# A nanobody on an acidic helix and its neighbouring strand

The surface this nanobody covers is a glutamate-rich helix and an adjacent strand, with aromatic side chains among the charges. It belongs to the target, a nucleotide modification associated domain-containing protein from Oscillospiraceae.

Target sequence: MVWESKKHVVPRLDYFENQGVMTGSKEFPRVDHMIDEFRYKLETVGESIKGYVWHGPYCYNYCRDNGQIKAEAEFPLTKEGTDEIFHWLEEMYTVMERESRVGN

Starting nanobody: EVQLVESGGGVVQPGGSLRLSCAASGSNFSDYIMAWYRQAPGKQRELVALIFPSGSAVSADSVKGRFTISRVNAKDTVYLQMNSLRPEDTALYYCYMRDYLTDDYDKYWGQGTLVTVSS

All structures and binding changes here are a computer model's predictions, not observations. Numbering is sequential along each chain, without any antibody scheme. Substitutions are always in the binder, and each round is compared with the working design, the best so far.

## The helix glutamates and the loops around them

Round 1. Do Y to K at position 96 and K to A at position 107 push affinity up or down?

Prediction: Neither, it seems, so the starting nanobody remains the working design. In CDR3, binder Y96 lies against target E91 and hydrogen-bonds to it; lysine forms a salt bridge instead, perhaps an even trade. Position 107 has no steady contact either way.

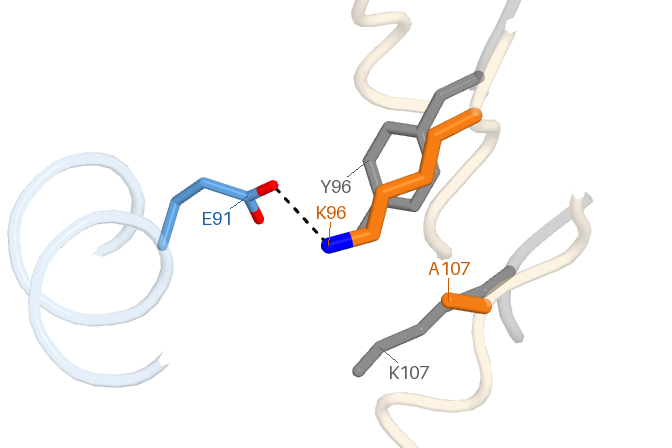
Y to K at position 96 and K to A at position 107 near target E91, with old side chains gray, new ones orange and target residues blue. These views use one predicted model apiece and draw its polar contacts as dashes; some don't hold up in repeat predictions, and the text doesn't count them.

Round 2. Are S to L at positions 54 and 56, R to H at position 98 and Y to N at position 100 favourable or unfavourable for binding?

Prediction: Strongly unfavourable, and the binder cannot be placed reliably. Binder S54 and S56 hydrogen-bond to target E84 and the E74 backbone, which leucine side chains cannot do. Binder R98 salt-bridges target E90 and E91, a poor job for mostly uncharged histidine.

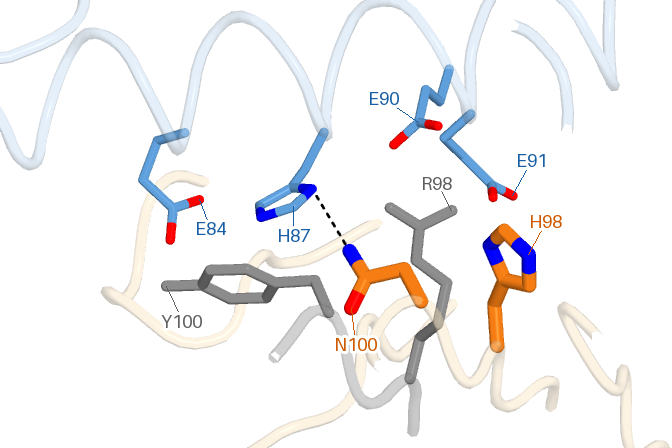
R to H at position 98 and Y to N at position 100, with target E84, H87, E90 and E91.

Round 3. Would F to M at position 52, S to K at position 54, Y to F at position 96 and R to S at position 98 hurt binding?

Prediction: Yes, badly, leaving no dependable pose. Binder F52 ordinarily nestles among target F75, E84, H87 and W88. Its ring goes, along with the hydroxyl and charge that engage target E91, so several losses may add up.

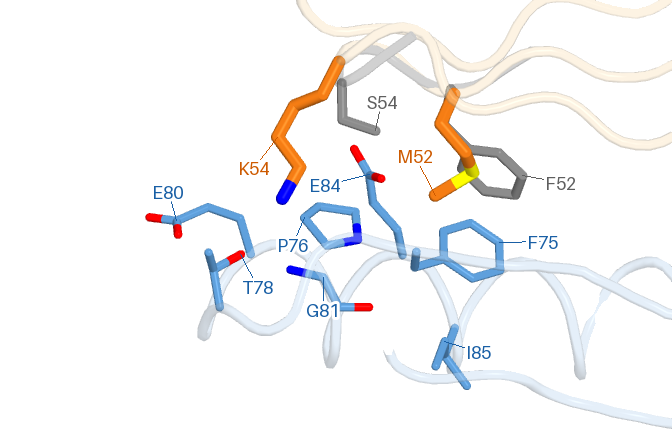
F to M at position 52 and S to K at position 54, overlaid on the earlier pose near target F75 and E84.

Round 4. True or false: binding weakens with S to N at position 54, S to H at position 56, T to S at position 102 and K to Y at position 107?

Prediction: True, by a wide margin, and the pose is uncertain. Binder positions 102 and 107 have no steady contacts to lose. Suspicion falls on CDR2, where two serines grow at once and could crowd target E84.

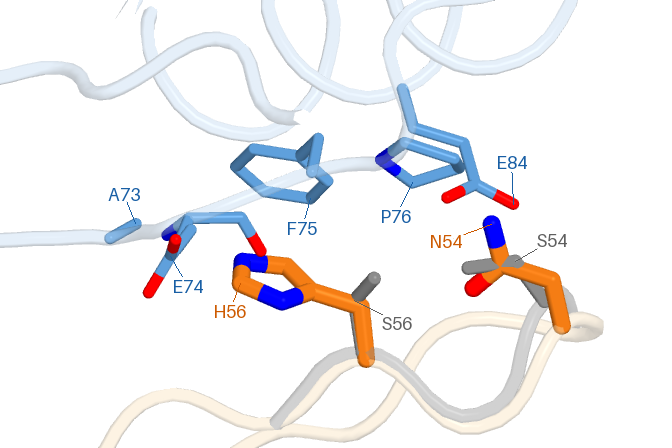
S to N at position 54 and S to H at position 56, overlaid on the earlier pose near target E74, F75 and E84.

Round 5. Which way does affinity move with V to L at position 58, Y to G at position 96 and Y to D at position 100?

Prediction: Sharply down, with no clear placement. Binder V58 touches target A73 and W88, and Y100 rests on target H87. Aspartate brings negative charge toward an acidic helix, while glycine leaves no side chain for target E91; either could be costly.

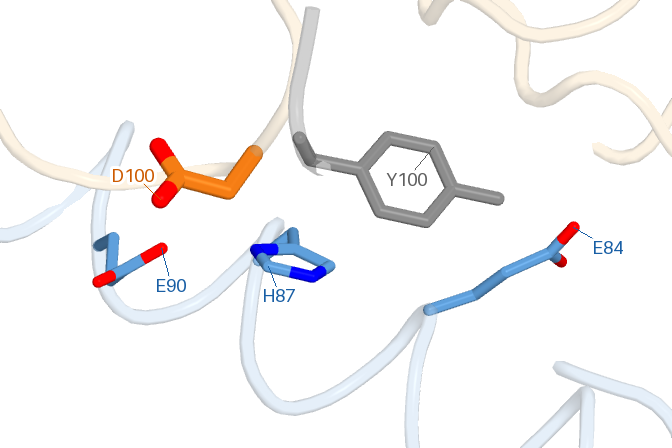
Y to D at position 100, overlaid on the earlier pose beside target E84, H87 and E90.

Round 6. Is it favourable or unfavourable to combine S to G at position 56 with Y to S at positions 96 and 105?

Prediction: Plainly unfavourable, and the pose is doubtful. Binder Y105 covers target H87 and E90 in the working design. With every new side chain smaller, lost coverage of both helix and strand is a plausible cause.

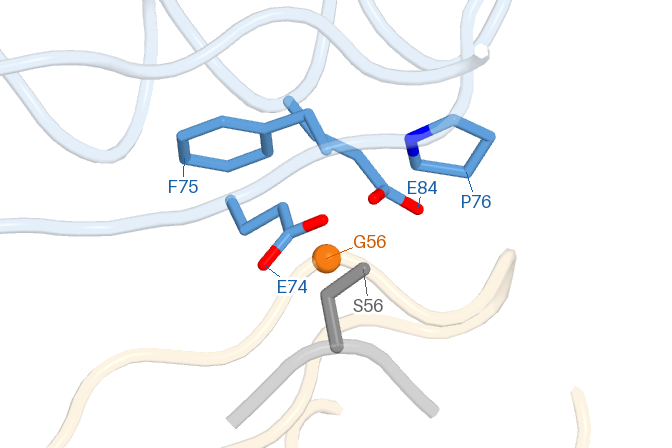
S to G at position 56, with target E74, F75, P76 and E84.

## The aromatic patch and its helical border

Round 7. Would F to N at position 52, P to E at position 53 and Y to R at position 100 harm binding?

Prediction: Yes, severely, and no trustworthy pose emerges. Small, polar asparagine seems ill suited to the aromatic patch that binder F52 occupies. Binder P53 only grazes target E84, but glutamate there could repel it.

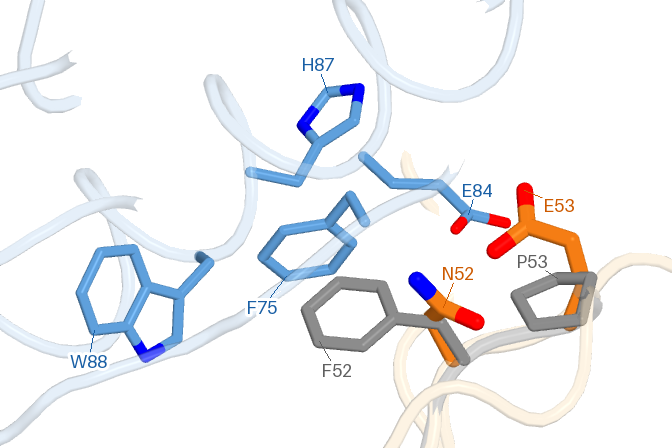
F to N at position 52 and P to E at position 53, overlaid on the earlier pose by target F75, E84, H87 and W88.

Round 8. True or false: F to H at position 52, S to I at position 56 and Y to L at position 105 loosen binding?

Prediction: True, greatly, with the placement unresolved. Histidine keeps a ring beside target F75 and W88, but a smaller, more polar one. Isoleucine lacks a hydroxyl for the target E74 backbone, which may add to the damage.

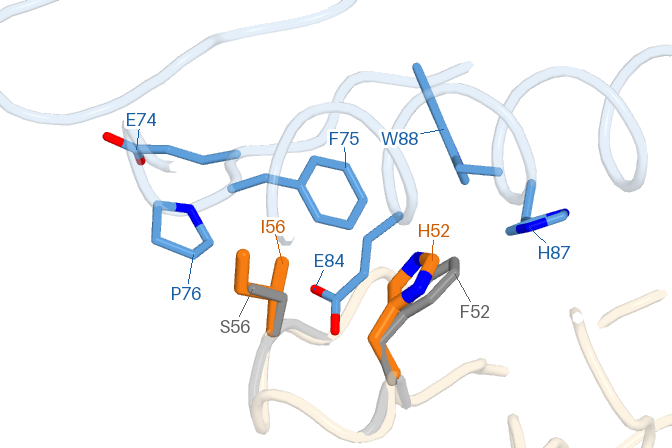
F to H at position 52 and S to I at position 56, overlaid on the earlier pose near target E74, F75 and W88.

Round 9. Does affinity rise or fall with P to G at position 53, S to G at position 56 and R to F at position 98?

Prediction: It falls steeply, and the pose is unreliable. Phenylalanine can reproduce neither binder R98's salt bridges nor its hydrogen bond to target H87. The glycines may also make CDR2 too flexible.

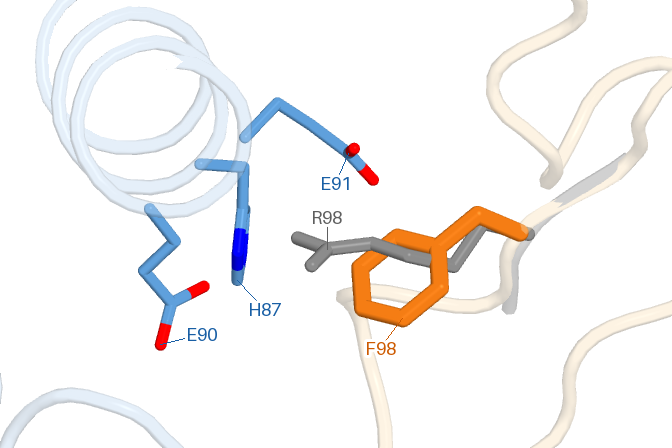
R to F at position 98, overlaid on the earlier pose by target H87, E90 and E91.

Round 10. Are F to I at position 52, S to D at position 54 and D to N at position 103 favourable or unfavourable?

Prediction: Very unfavourable, with no convincing pose. Isoleucine is hydrophobic but has no flat face for the target's rings, and aspartate probably repels target E84 where serine bonds to it. Binder D103, which merely brushes target M1, is a weaker suspect.

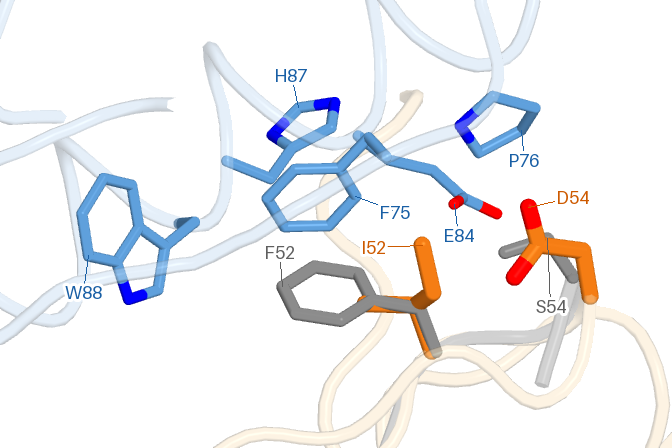
F to I at position 52 and S to D at position 54, overlaid on the earlier pose near target F75, E84 and W88.

Round 11. Would binding suffer from L to K at position 50, P to S at position 53, Y to D at position 96 and R to P at position 98?

Prediction: Yes, heavily, and the binder's position is unsettled. Binder L50, Y96 and R98 all meet target E91. Aspartate now confronts it with a like charge and proline removes the salt bridges, losses the new lysine apparently cannot offset.

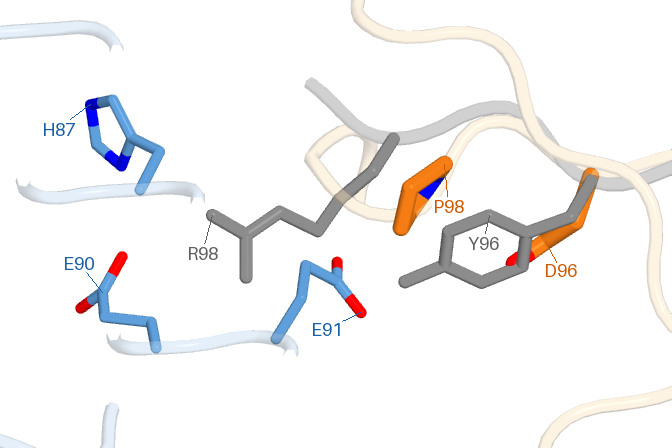
Y to D at position 96 and R to P at position 98, overlaid on the earlier pose by target H87, E90 and E91.

Round 12. True or false: L to R at position 50 with F to Y at position 52 binds less tightly than the working design?

Prediction: True, far less tightly, with no secure pose. Arginine near target E91 sounds attractive, and tyrosine adds only a hydroxyl. Both, however, put extra bulk and polarity where hydrophobic side chains sit, possibly without room.

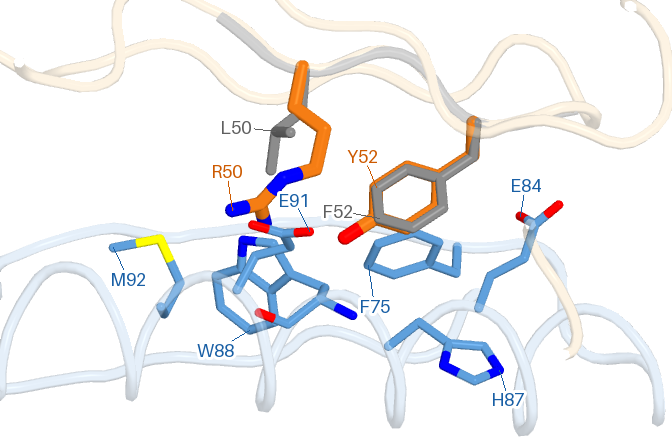
L to R at position 50 and F to Y at position 52, overlaid on the earlier pose near target F75, W88 and E91.

## Between strand and helix

Round 13. Do S to H at position 56 and Y to K at position 96 push affinity up or down?

Prediction: Strongly up, and this becomes the working design. Binder H56 keeps serine's contacts with target F75 and the E74 backbone, adds contact with P76, and both touches and hydrogen-bonds to E84. Binder K96 salt-bridges target E91. Elsewhere, binder K64 bonds to the target E72 backbone, while binder F52 loses touch with target H87 and W88.

Since the lysine appears in neutral round 1, histidine linking strand to helix is the likelier source of the gain, though it is not tested alone. Its poor showing in round 4 may reflect its companions there.

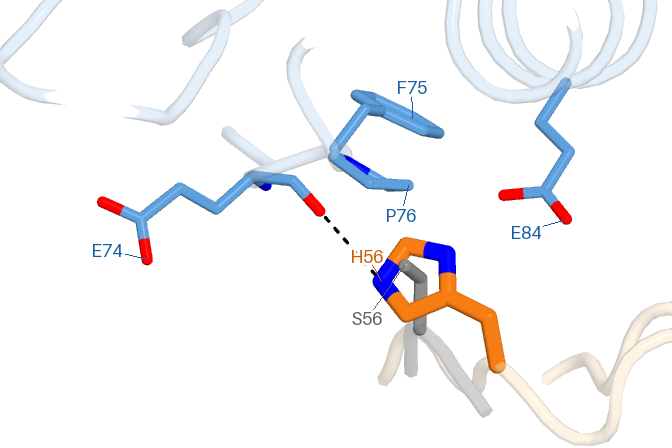
S to H at position 56, with target E74, F75, P76 and E84.

Round 14. Are F to Y at position 52, R to K at position 98, Y to G at position 105 and D to M at position 106 favourable or unfavourable?

Prediction: Highly unfavourable, and the pose becomes uncertain. Binder positions 105 and 106 have no steady contacts in this working design. Tyrosine at 52 recurs from round 12, and lysine may not match arginine's reach to target E90, but neither is isolated.

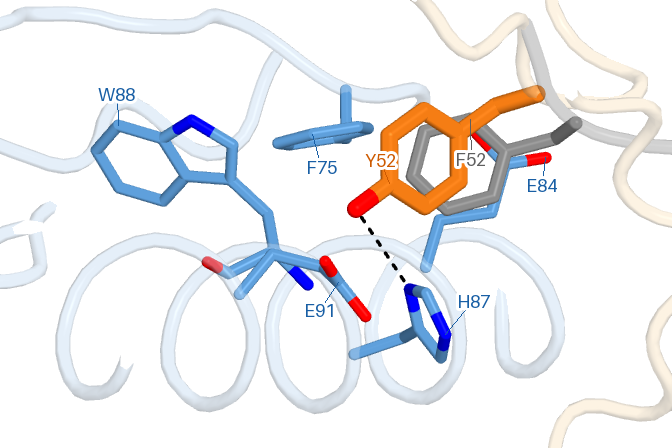
F to Y at position 52, with target F75, E84, H87, W88 and E91.

## CDR3 and the helix face

Round 15. Would L to Y at position 101, D to E at positions 103 and 106, and K to A at position 107 hurt binding?

Prediction: No, they plainly help, and all are carried forward. Their own contacts do not explain it: position 103 goes from resting on target M1 to skimming M1 and E4, and the others make no steady contact. The loop may sit differently, since binder R98 regains its hydrogen bond to target H87 and binder Y100 reaches target E84.

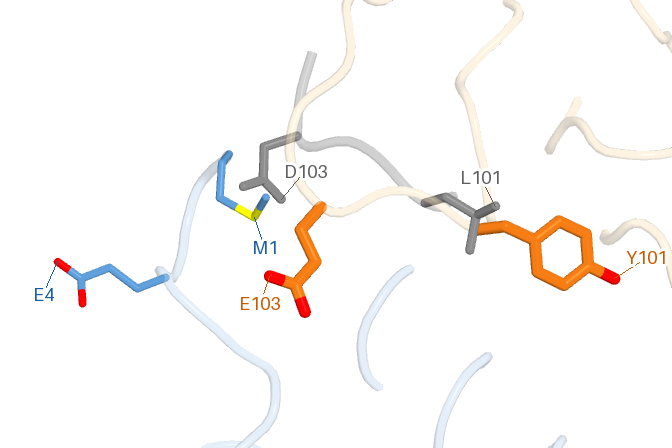
L to Y at position 101 and D to E at position 103 near target M1 and E4, with the old binder overlaid on the new pose.

Round 16. True or false: D to Y at position 99, Y to H at position 100 and E to F at position 103 weaken binding?

Prediction: True, clearly, so the working design stands. Binder H100 keeps the backbone hydrogen bond to target H87 but loses tyrosine's packing against E84 and H87, suggesting that the larger ring matters. Positions 99 and 103 also lose their faint contacts.

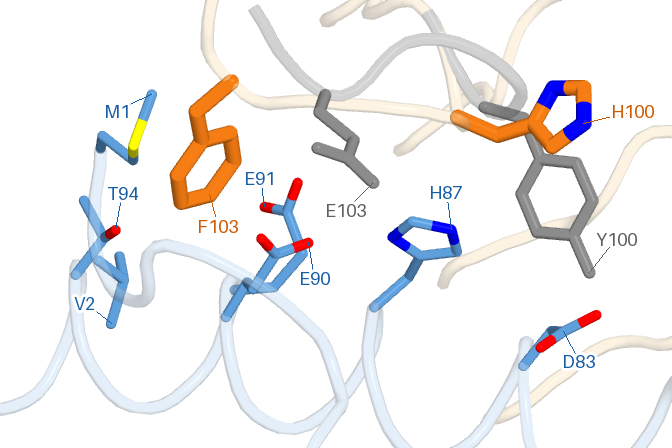
Y to H at position 100 and E to F at position 103, with target residues including M1, D83 and H87.

Round 17. Which way do I to F at position 33, S to T at position 59 and Y to F at position 100 move affinity?

Prediction: Plainly up, and all three join the working design. In CDR1, binder F33 keeps isoleucine's contact with target H87 and adds E91. Binder F100 retains tyrosine's contacts and extends to target E80 and D83, while position 59 makes no steady contact. Broader coverage of the helix probably outweighs the lost contacts of binder Y37 with target V95 and binder R98 with target H87.

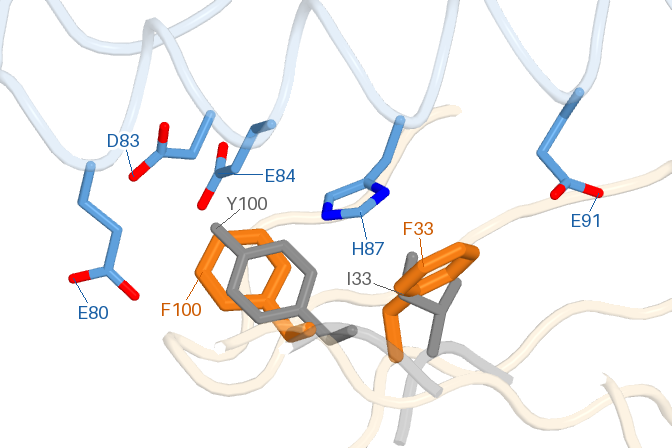
I to F at position 33 and Y to F at position 100, with target E80, D83, E84, H87 and E91.

## Around target W88 and E91

Round 18. Are F to Y at position 33, L to Y at position 50 and K to Y at position 96 favourable or unfavourable?

Prediction: Markedly unfavourable, with no reliable placement. Binder L50 fits against target W88 and E91, and the other two positions also meet E91. Tyrosine at 96 works in the starting nanobody, so crowding by three tyrosines seems likelier than the lost salt bridge alone.

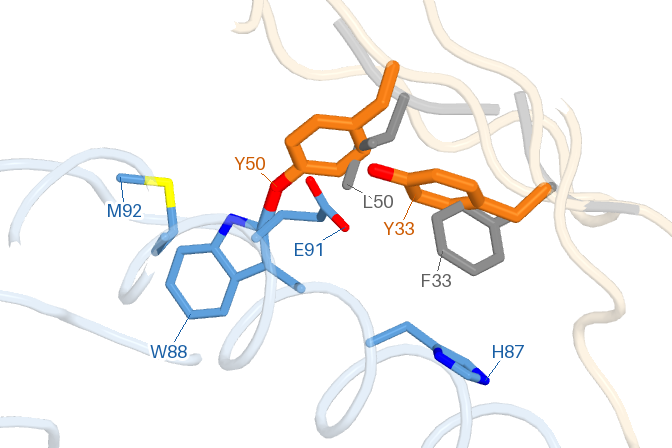
F to Y at position 33 and L to Y at position 50, with target H87, W88, E91 and M92.

Round 19. Would F to R at position 52, H to N at position 56 and K to N at position 96 hurt binding?

Prediction: Yes, severely, leaving the pose in doubt. The binder gives up both rings that touch target F75 and E84, as well as lysine's salt bridge to target E91. Arginine's charge apparently cannot compensate.

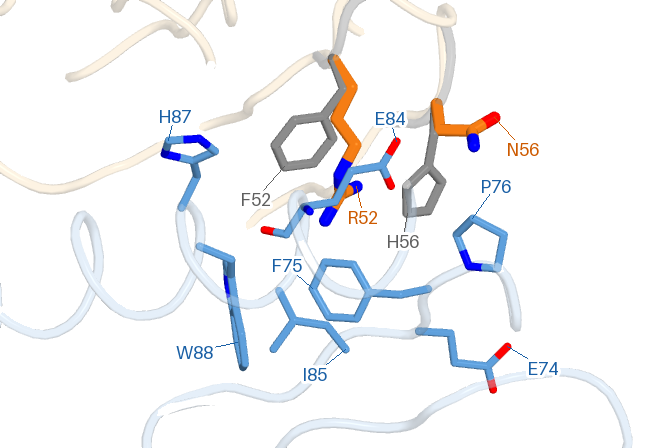
F to R at position 52 and H to N at position 56, overlaid on the earlier pose near target F75, P76 and E84.

## What this surface asks of a binder

The best design overall comes from round 17 and carries the substitutions of rounds 13, 15 and 17. It is predicted to bind far better than the starting nanobody, with a confidently modelled interface.

Final sequence: EVQLVESGGGVVQPGGSLRLSCAASGSNFSDYFMAWYRQAPGKQRELVALIFPSGHAVTADSVKGRFTISRVNAKDTVYLQMNSLRPEDTALYYCKMRDFYTEDYEAYWGQGTLVTVSS

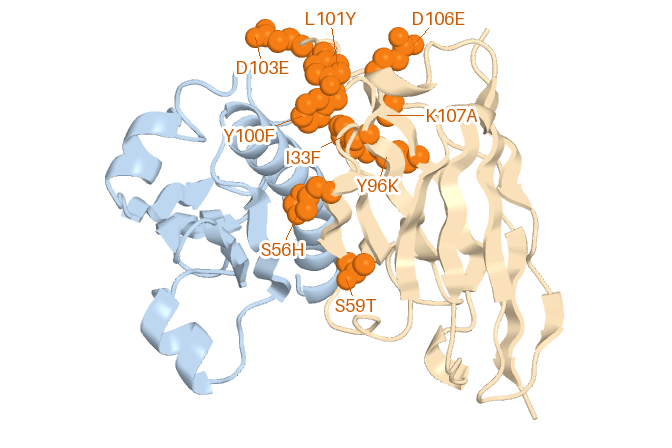
The whole final complex, target pale blue and binder pale orange, with side chains that differ from the start as orange spheres.

Because substitutions come in groups, the preferences at single positions are inferences. In CDR2, the predictions favour binder F52 against target F75 and E84, a small hydrogen-bonding serine at 54 for E84, and histidine at 56 spanning strand and helix. Compact hydrophobic side chains at binder positions 50 and 58 cover target W88, A73 and F75.

Along the helix, they favour binder R98 pairing with target E90 and E91, with lysine at 96 and framework Y37 also engaging E91. Phenylalanines at binder positions 33 and 100 lie against target H87 and the nearby acidic side chains.

The predictions argue against replacing binder L50, F52, S54 or R98, since every variant that does so fares far worse. They also discourage acidic residues at binder positions 54, 96 and 100, smaller side chains at 100, and crowding around target E91. Positive charge appears useful at 96 and 98, but even on this acidic target it is no general substitute for a close-fitting hydrophobic side chain.